The nanobody in this study covered a patch where strands, the start of a helix and several loops of its target came together, a surface mixing aromatic rings, backbone edges and charged side chains. The target was a methylated-DNA--protein-cysteine methyltransferase from Bacteroidota, a member of a family that repairs alkylated DNA by moving the alkyl group onto one of its own cysteines. Everything below was computed, not measured: the structures are models, and each change in binding reflects how a structure prediction model rated the variant's interface.

Target sequence: MYVKAYFSAPIGWFEITGSELGVRTVHYCDKPGEPLKDLPADHPVAVCVSQLEEYFSGKRQAFEVKLDWSGLPEFQKRVWEELLKIPYGKTVSYSDIAERVGDPAAVRAVGMANRSNPWAVVVPCHRVIGKGGELRGYFYGLDTKMKLLRHENPVRFAEQGELF
Starting nanobody sequence: QVQLQESGGGLVQAGGSLRLSCAASRSISSFKAMNWYRQPPGMQRELVATIFIGGSTEYADSVKGRFTISRDRARNTVYLQMNSLKPEDTGVYYCNAASWNVETVGLEEYWGQGTQVTVSS

This is the structural model for those sequences.
Amino acid sequence: MYVKAYFSAPIGWFEITGSELGVRTVHYCDKPGEPLKDLPADHPVAVCVSQLEEYFSGKRQAFEVKLDWSGLPEFQKRVWEELLKIPYGKTVSYSDIAERVGDPAAVRAVGMANRSNPWAVVVPCHRVIGKGGELRGYFYGLDTKMKLLRHENPVRFAEQGELF
Amino acid sequence: QVQLQESGGGLVQAGGSLRLSCAASRSISSFKAMNWYRQPPGMQRELVATIFIGGSTEYADSVKGRFTISRDRARNTVYLQMNSLKPEDTGVYYCNAASWNVETVGLEEYWGQGTQVTVSS
Repeated sequence: MYVKAYFSAPIGWFEITGSELGVRTVHYCDKPGEPLKDLPADHPVAVCVSQLEEYFSGKRQAFEVKLDWSGLPEFQKRVWEELLKIPYGKTVSYSDIAERVGDPAAVRAVGMANRSNPWAVVVPCHRVIGKGGELRGYFYGLDTKMKLLRHENPVRFAEQGELF
Repeated sequence: QVQLQESGGGLVQAGGSLRLSCAASRSISSFKAMNWYRQPPGMQRELVATIFIGGSTEYADSVKGRFTISRDRARNTVYLQMNSLKPEDTGVYYCNAASWNVETVGLEEYWGQGTQVTVSS
């Protein structure tokens, strides 16, 4: 049912898993598995790989990828839907997201939902940071989070900048 | 079924060193992150060190500069080198690994049984 494809980004390898129902996961990975098989260009996995290539080459700022949301917890889905609204190169706070999902007290739960995001980059949990600019956490490590932020906004997140 | 087995714990004098090992029953390249936790006597378990799939590492403030997490993919083993040990480092040390389940789209965590580290003053 699921097929896998791999994409090499400047920050490392990504594994994309999905079906005709949509992309199920986008994961940063250590090394590639089997290469992309002969998938139709309109297969959700093939579309996702193509758009990730465009994103990392600087030609794409927003994704138009069919995602497979089936069976996912409702609170997490609400968080991830709000993440999709964060523009390229911008950031919001964890408390901003908690307010947007209708529960301002749920800041910790927002952080946990970010950690469980199935679609790295495509659903931009990396764009959620602390109110003081601190990165807080990222499932793939803070170094990876900084690389994504720097890719999207190199002026704000320059290597010589300390506050992120 | 994933099995994690810690070894290398023991009794050591303050200022001494120990190296913990965590052997995995399957390739550690399949895990998104591997962690060391510790549980001091009478206290809650706390995260000590993480090595992420890409090789970057993160540490609790209390151990920075003294502890180093590393891995050996060929041996499916993660290490915790603990230098300049203090009595406060006493506790049961647990290896933890996380992998992604594509069907449930969730993290599955695996835990070792723990190894005792005792640092005498």

Numbering runs sequentially along each chain. In the starting model, the target's Phe139 lay at the center of the patch, touched by the binder's Lys32 (CDR1), Phe52 (CDR2), and Trp100 and Leu107 (both CDR3). Phe52 also reached the target's Tyr140 and Gly141, and Trp100 hydrogen-bonded to His27. At one side, the binder's Ile53 lay against Tyr28, Cys29 and Asp30, with framework Arg73 in a salt bridge to Asp30. Glu58 hydrogen-bonded to the backbone of Leu142. Farther along CDR3, Val102, Glu103 and Val105 covered Tyr2, Thr17, Arg24, Leu72 and Pro118. This design was the first parent.

The first round made the swap L107I, in CDR3. Carrying it, the nanobody was probably a stronger binder than the parent. Leu107 had touched only the target's Phe139; Ile107 kept that contact and added Arg115 and Ser116. The hydrogen bond from Trp100 to His27 disappeared. The likely reason for the gain was broader contact from a side chain just as greasy and no larger. L107I was carried forward.

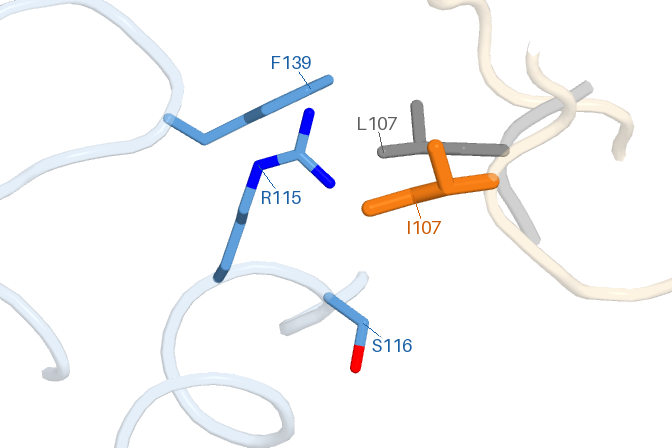
L107I in close-up, with the old side chain in gray, the new one in orange and the target's Arg115, Ser116 and Phe139 in blue. Only one of the repeated predictions is pictured each time, with dashes for its possible hydrogen bonds; a bond that most other predictions lack is treated as absent in the text.

The second round paired two CDR2 swaps, F52H and S56N. Probably, they left the nanobody binding the target less tightly than the parent. Phe52 had packed against Phe139, Tyr140 and Gly141. His52 hydrogen-bonded to the backbone of Phe139 and Gly141 but no longer packed against the Phe139 side chain. Asn56 stayed against Asp143, as Ser56 had, and gained a hydrogen bond to Thr144. One inference is that new polar contacts did not repay the lost aromatic packing, though the pair was never separated. The parent stayed.

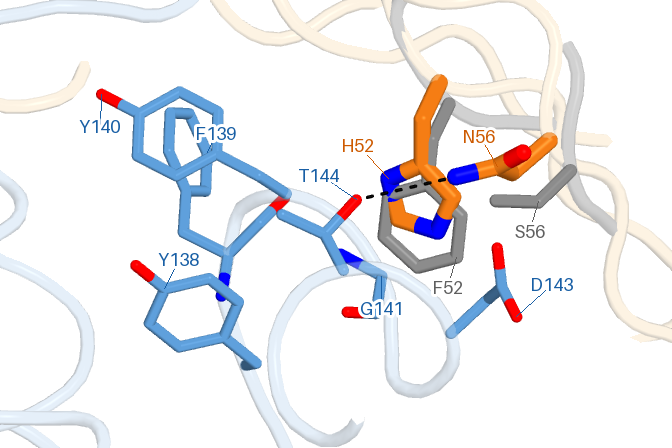
F52H and S56N, shown with the target's Tyr138, Phe139, Tyr140, Gly141, Asp143 and Thr144.

The third round joined two CDR1 swaps, K32H and A33I. Set against the parent, the double variant was predicted to be better. His32 held the contacts of Lys32 with His27, Phe139 and Tyr140, while Ile33 met Phe139, where Ala33 had made no steady contact. Trp100 regained its hydrogen bond to His27, and the binder's Glu109 lost a salt bridge with Arg115. Added hydrophobic contact at Phe139 may have helped, but the two swaps cannot be credited separately. Both were carried forward.

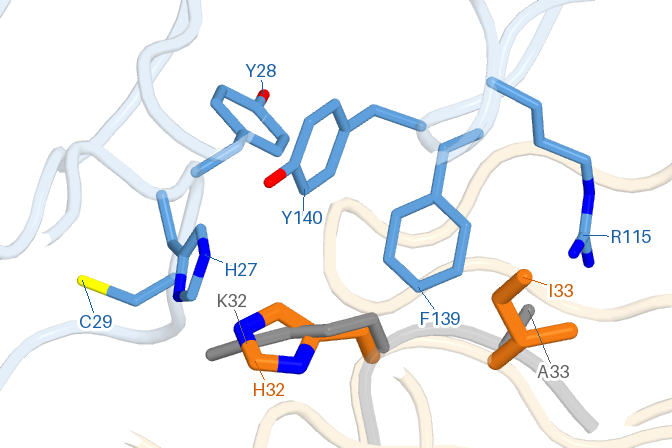
K32H and A33I, shown with the target's His27, Tyr28, Cys29, Arg115, Phe139 and Tyr140.

The fourth round returned to CDR1 with H32F. Carrying it, the nanobody was, in relation to the parent, severely impaired in predicted binding. His32 had sat against His27, Phe139 and Tyr140; Phe32 could not be placed reliably, so its contacts are unknown. Since phenylalanine is also aromatic, a ring alone was evidently not enough, and the loss of polarity is a plausible cause. The parent kept His32.

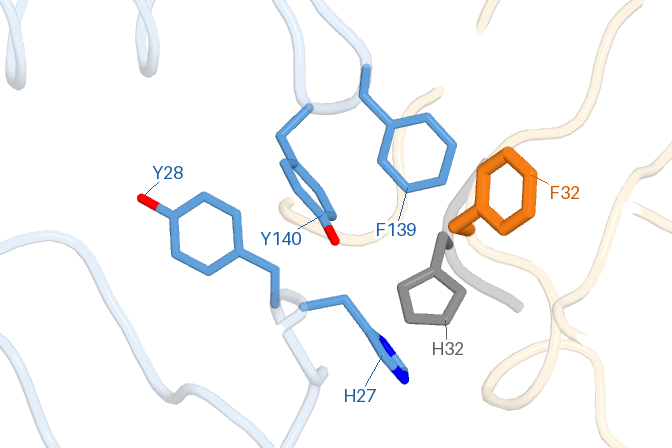
H32F, shown with the target's His27, Tyr28, Phe139 and Tyr140.

The fifth round made E58F, in CDR2. Predicted binding with this swap worsened greatly. Glu58 had hydrogen-bonded to the backbone of Leu142 and rested against that residue; Phe58 made no steady contact, and neighboring Phe52 lost its packing on Phe139. Phenylalanine's side chain cannot form the hydrogen bond that glutamate supplied, which probably accounts for much of the loss. Glu58 stayed in the parent.

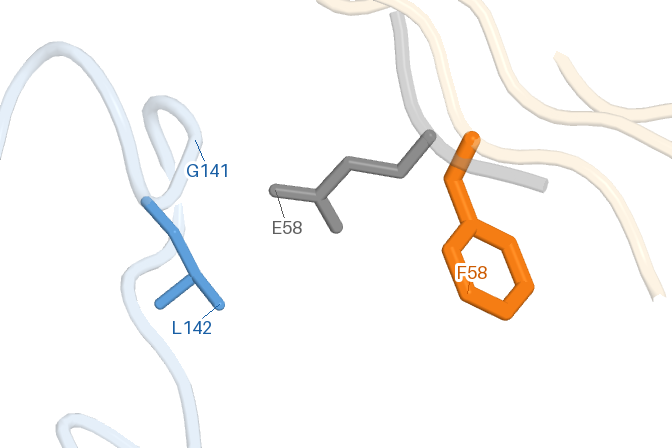
E58F, shown with the target's Gly141 and Leu142.

The sixth round made W100H, in CDR3. Carrying it, the nanobody was probably a stronger binder than the parent. Trp100 had spread over His27, Ser116, Asn117, Pro118 and Phe139, with a hydrogen bond to His27. His100 kept only His27, Ser116 and Phe139, and the hydrogen bond was gone. Fewer contacts do not explain a gain; perhaps a smaller, more polar ring simply suited this spot better. W100H was carried forward.

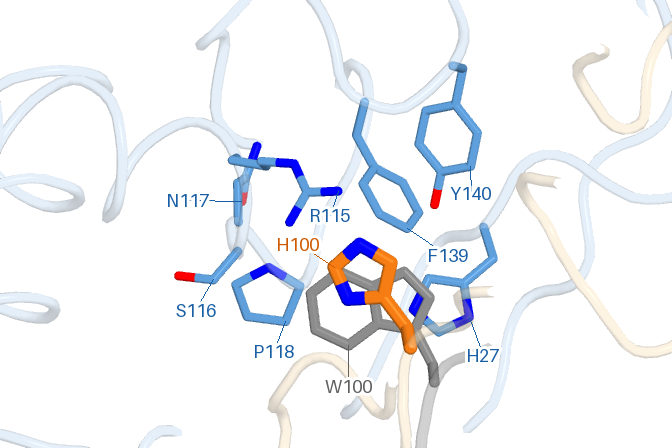
W100H, shown with the target's His27, Arg115, Ser116, Asn117, Pro118, Phe139 and Tyr140.

The seventh round combined S56A in CDR2 with S99T in CDR3. Probably, they left the nanobody binding the target less tightly than the parent. Both positions touched the target only lightly, before and after: residue 56 at Asp143, residue 99 at Phe139. Elsewhere, the backbone of Val102 gained a hydrogen bond to Arg24, while Glu58 lost its packing on Leu142. Alanine's missing hydroxyl may have mattered beside the charged Asp143, but the contacts do not settle which swap did the harm. Neither was kept.

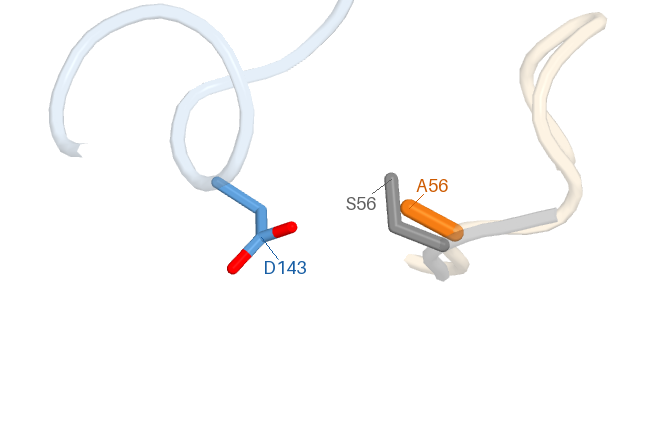
S56A, shown with the target's Asp143.

The eighth round made G106E, in CDR3. Set against the parent, this variant was predicted to be about equivalent. Neither Gly106 nor Glu106 made steady contact with the target. Nearby, His100 gained a hydrogen bond to His27, and His32 lost one to the backbone of Tyr28. A side chain that stays clear of the target would be expected to matter little, even when charged. The parent kept Gly106.

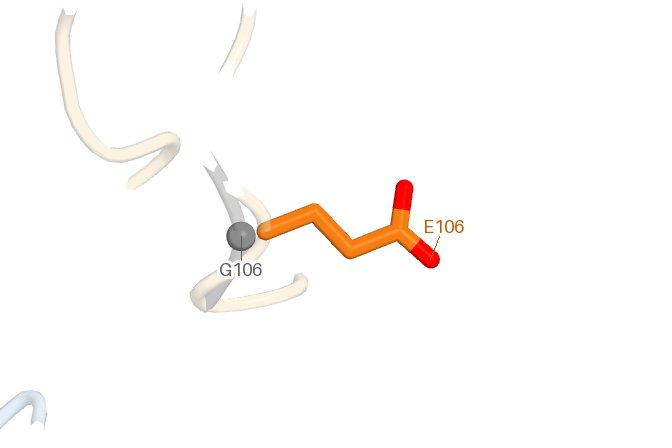
G106E, a position with no target residue close enough to be drawn.

The ninth round made V105M, also in CDR3. Carrying it, the nanobody was, in relation to the parent, essentially unchanged in predicted binding. Val105 had packed against Arg24, Leu72 and Pro118; Met105 did the same and added Thr25. One hydrophobic side chain had replaced another, which probably explains the near tie. The parent kept Val105.

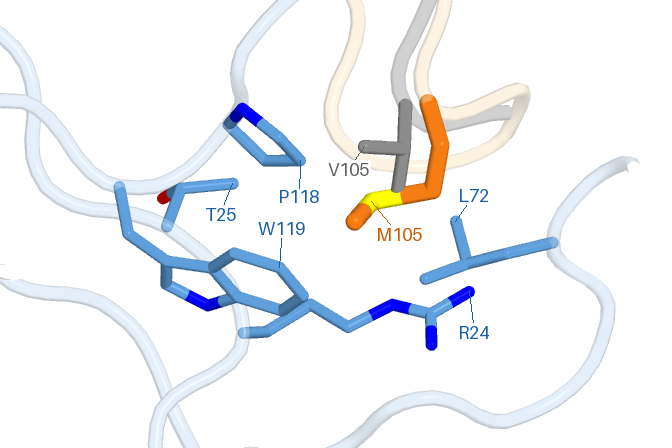
V105M, shown with the target's Arg24, Thr25, Leu72, Pro118 and Trp119.

The tenth round paired S56M and E58M, in CDR2. Predicted binding with the two swaps worsened greatly. Ser56 had lightly touched Asp143, and Glu58 had held the backbone of Leu142; neither methionine could be placed reliably. Methionine, like the phenylalanine tried earlier at position 58, lacks glutamate's charge and hydrogen-bonding ability, so losing Glu58 was probably a large part of the damage. The share due to Met56 is unknown. Both original residues stayed.

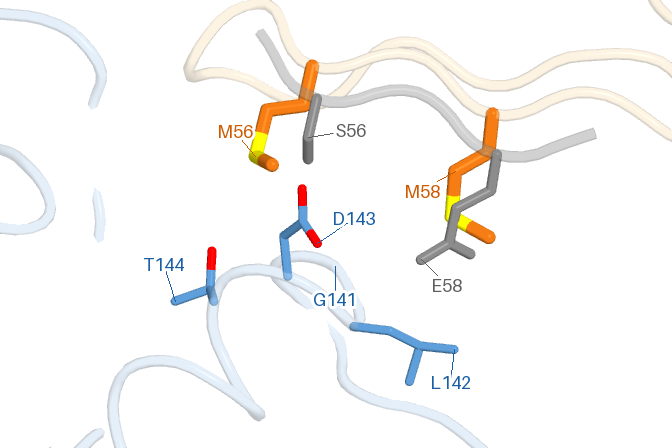
E58M and S56M, shown with the target's Gly141, Leu142, Asp143 and Thr144.

The eleventh round combined F52Y in CDR2 with E103V in CDR3. Carrying both, the nanobody was probably a weaker binder than the parent. Tyr52 repeated the contacts of Phe52 with Phe139, Tyr140 and Gly141. At position 103, glutamate had touched Arg24 only lightly, whereas the backbone of Val103 hydrogen-bonded to it, as did that of Val102. The listed contacts therefore do not explain the loss. Removing a negative charge near Arg24 is one possible cause, but the pair was not separated. The parent stayed.

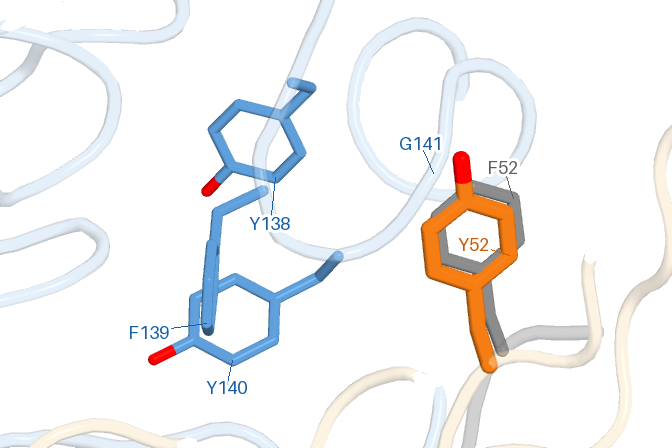
F52Y, shown with the target's Tyr138, Phe139, Tyr140 and Gly141.

The twelfth round made I107Y, in CDR3. Probably, it left the nanobody binding the target far less tightly than the parent. Ile107 had packed against Arg115, Ser116 and Phe139. Tyr107 gained a hydrogen bond to Arg115 but lost Ser116. His100 picked up hydrogen bonds to His27 and the backbone of Arg115, while His32 lost its bond to the backbone of Tyr28. More hydrogen bonds did not bring a better prediction; tyrosine's greater bulk was probably poorly suited to this place. Ile107 stayed.

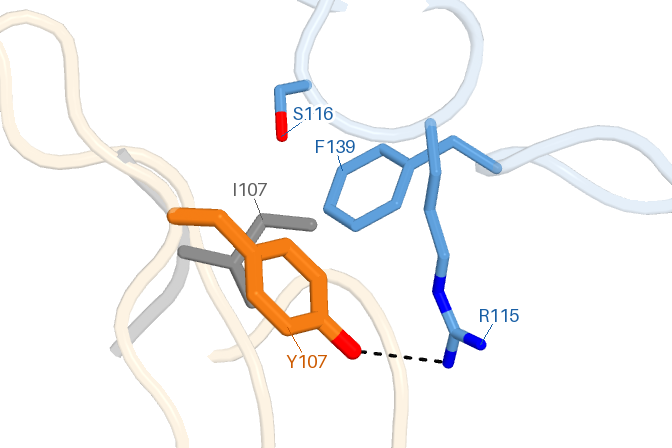
I107Y, shown with the target's Arg115, Ser116 and Phe139.

The thirteenth round joined G54P in CDR2 with A98L in CDR3. Set against the parent, the double variant was predicted to be better. Gly54 and Ala98 had made no steady contact. Pro54 now packed against Tyr28 and Tyr140, and Leu98 against Phe139, although Glu58 lost its packing on Leu142. New hydrophobic contact with aromatic residues is the likely benefit, though neither swap was tested alone. Both were carried forward.

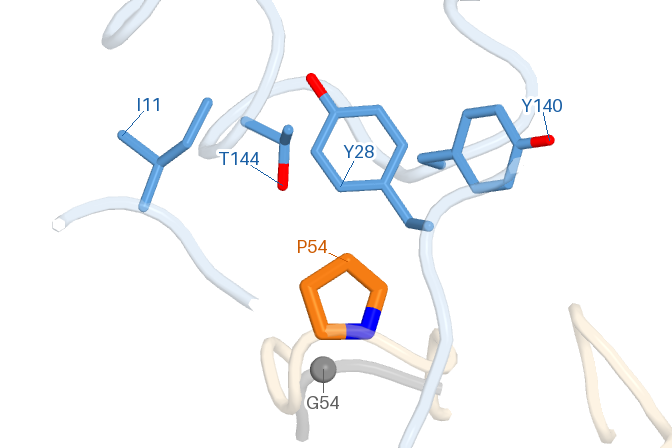
G54P, shown with the target's Ile11, Tyr28, Tyr140 and Thr144.

The fourteenth round paired F52H in CDR2 with V102A in CDR3. Carrying both, the nanobody was, in relation to the parent, severely impaired in predicted binding. His52 again exchanged packing on Phe139 for hydrogen bonds to the backbone of Phe139 and Gly141. Val102 had packed against Tyr2 and Thr17; the smaller Ala102 made only light contacts there and with Arg24 and Thr25. Leu98 also lost Phe139, though Glu58 regained its packing on Leu142. Lost hydrophobic contact probably hurt, in shares that cannot be assigned. The parent stayed.

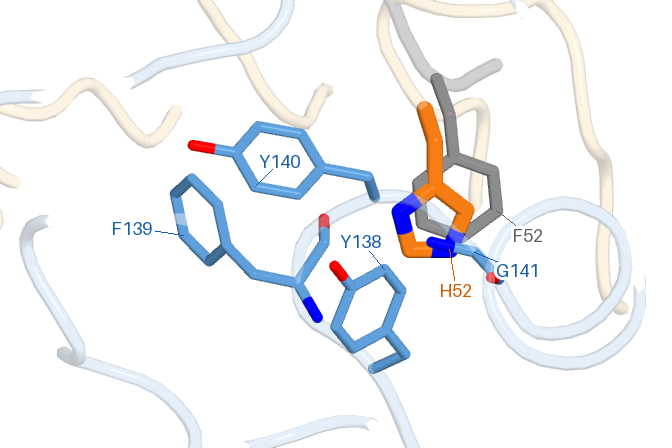
F52H, shown with the target's Tyr138, Phe139, Tyr140 and Gly141.

The fifteenth round combined F52D in CDR2 with L98F in CDR3. Predicted binding with the two swaps worsened greatly. Phe52 had packed against Phe139, Tyr140 and Gly141, and Leu98 against Phe139; neither replacement could be placed reliably. A charged aspartate is a poor substitute for a ring among aromatic neighbors, which may explain much of the loss, but the effect of Phe98 was not isolated. Neither swap was kept.

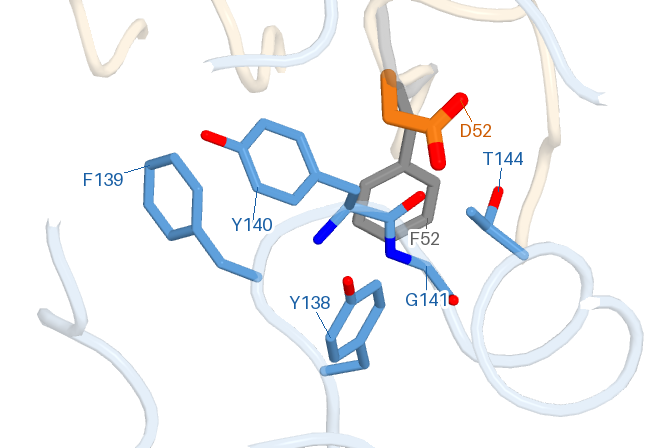
F52D, laid onto the earlier design's pose, with the target's Tyr138, Phe139, Tyr140, Gly141 and Thr144.

The overall best was therefore the thirteenth-round design, carrying K32H, A33I, G54P, A98L, W100H and L107I. It was predicted to bind far better than the starting nanobody.

Final nanobody sequence: QVQLQESGGGLVQAGGSLRLSCAASRSISSFHIMNWYRQPPGMQRELVATIFIPGSTEYADSVKGRFTISRDRARNTVYLQMNSLKPEDTGVYYCNALSHNVETVGIEEYWGQGTQVTVSS

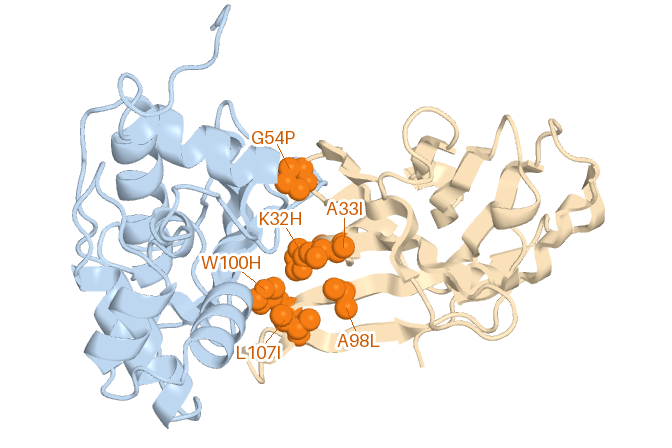
The whole final complex, with the target in pale blue, the binder in pale orange and the side chains that differ from the start as orange spheres.

For this target, the predictions favored a binder that surrounded Phe139 with well-matched side chains. Position 107 wanted a compact, branched hydrophobic residue: isoleucine surpassed leucine, and tyrosine fared badly. Position 100 favored histidine over tryptophan, and position 32 favored histidine over phenylalanine. Phenylalanine looked best at position 52, since histidine, tyrosine and aspartate all came with losses, though always beside another swap. Isoleucine at 33, proline at 54 and leucine at 98 arrived in successful pairs, so their separate worth remains open.

Glutamate at position 58, bonded to the backbone of Leu142, was the clearest polar requirement, and hydrophobic replacements there are best avoided. Serine at 56 was the safer choice near Asp143, with the caution that its replacements were never tested alone. Valine at 102 and glutamate at 103 also merit keeping on similarly mixed evidence. Position 105 accepted either valine or methionine, and position 106, clear of the target, tolerated a charge without gain. Above all, extra hydrogen bonds were no substitute for side chains of the right size and character.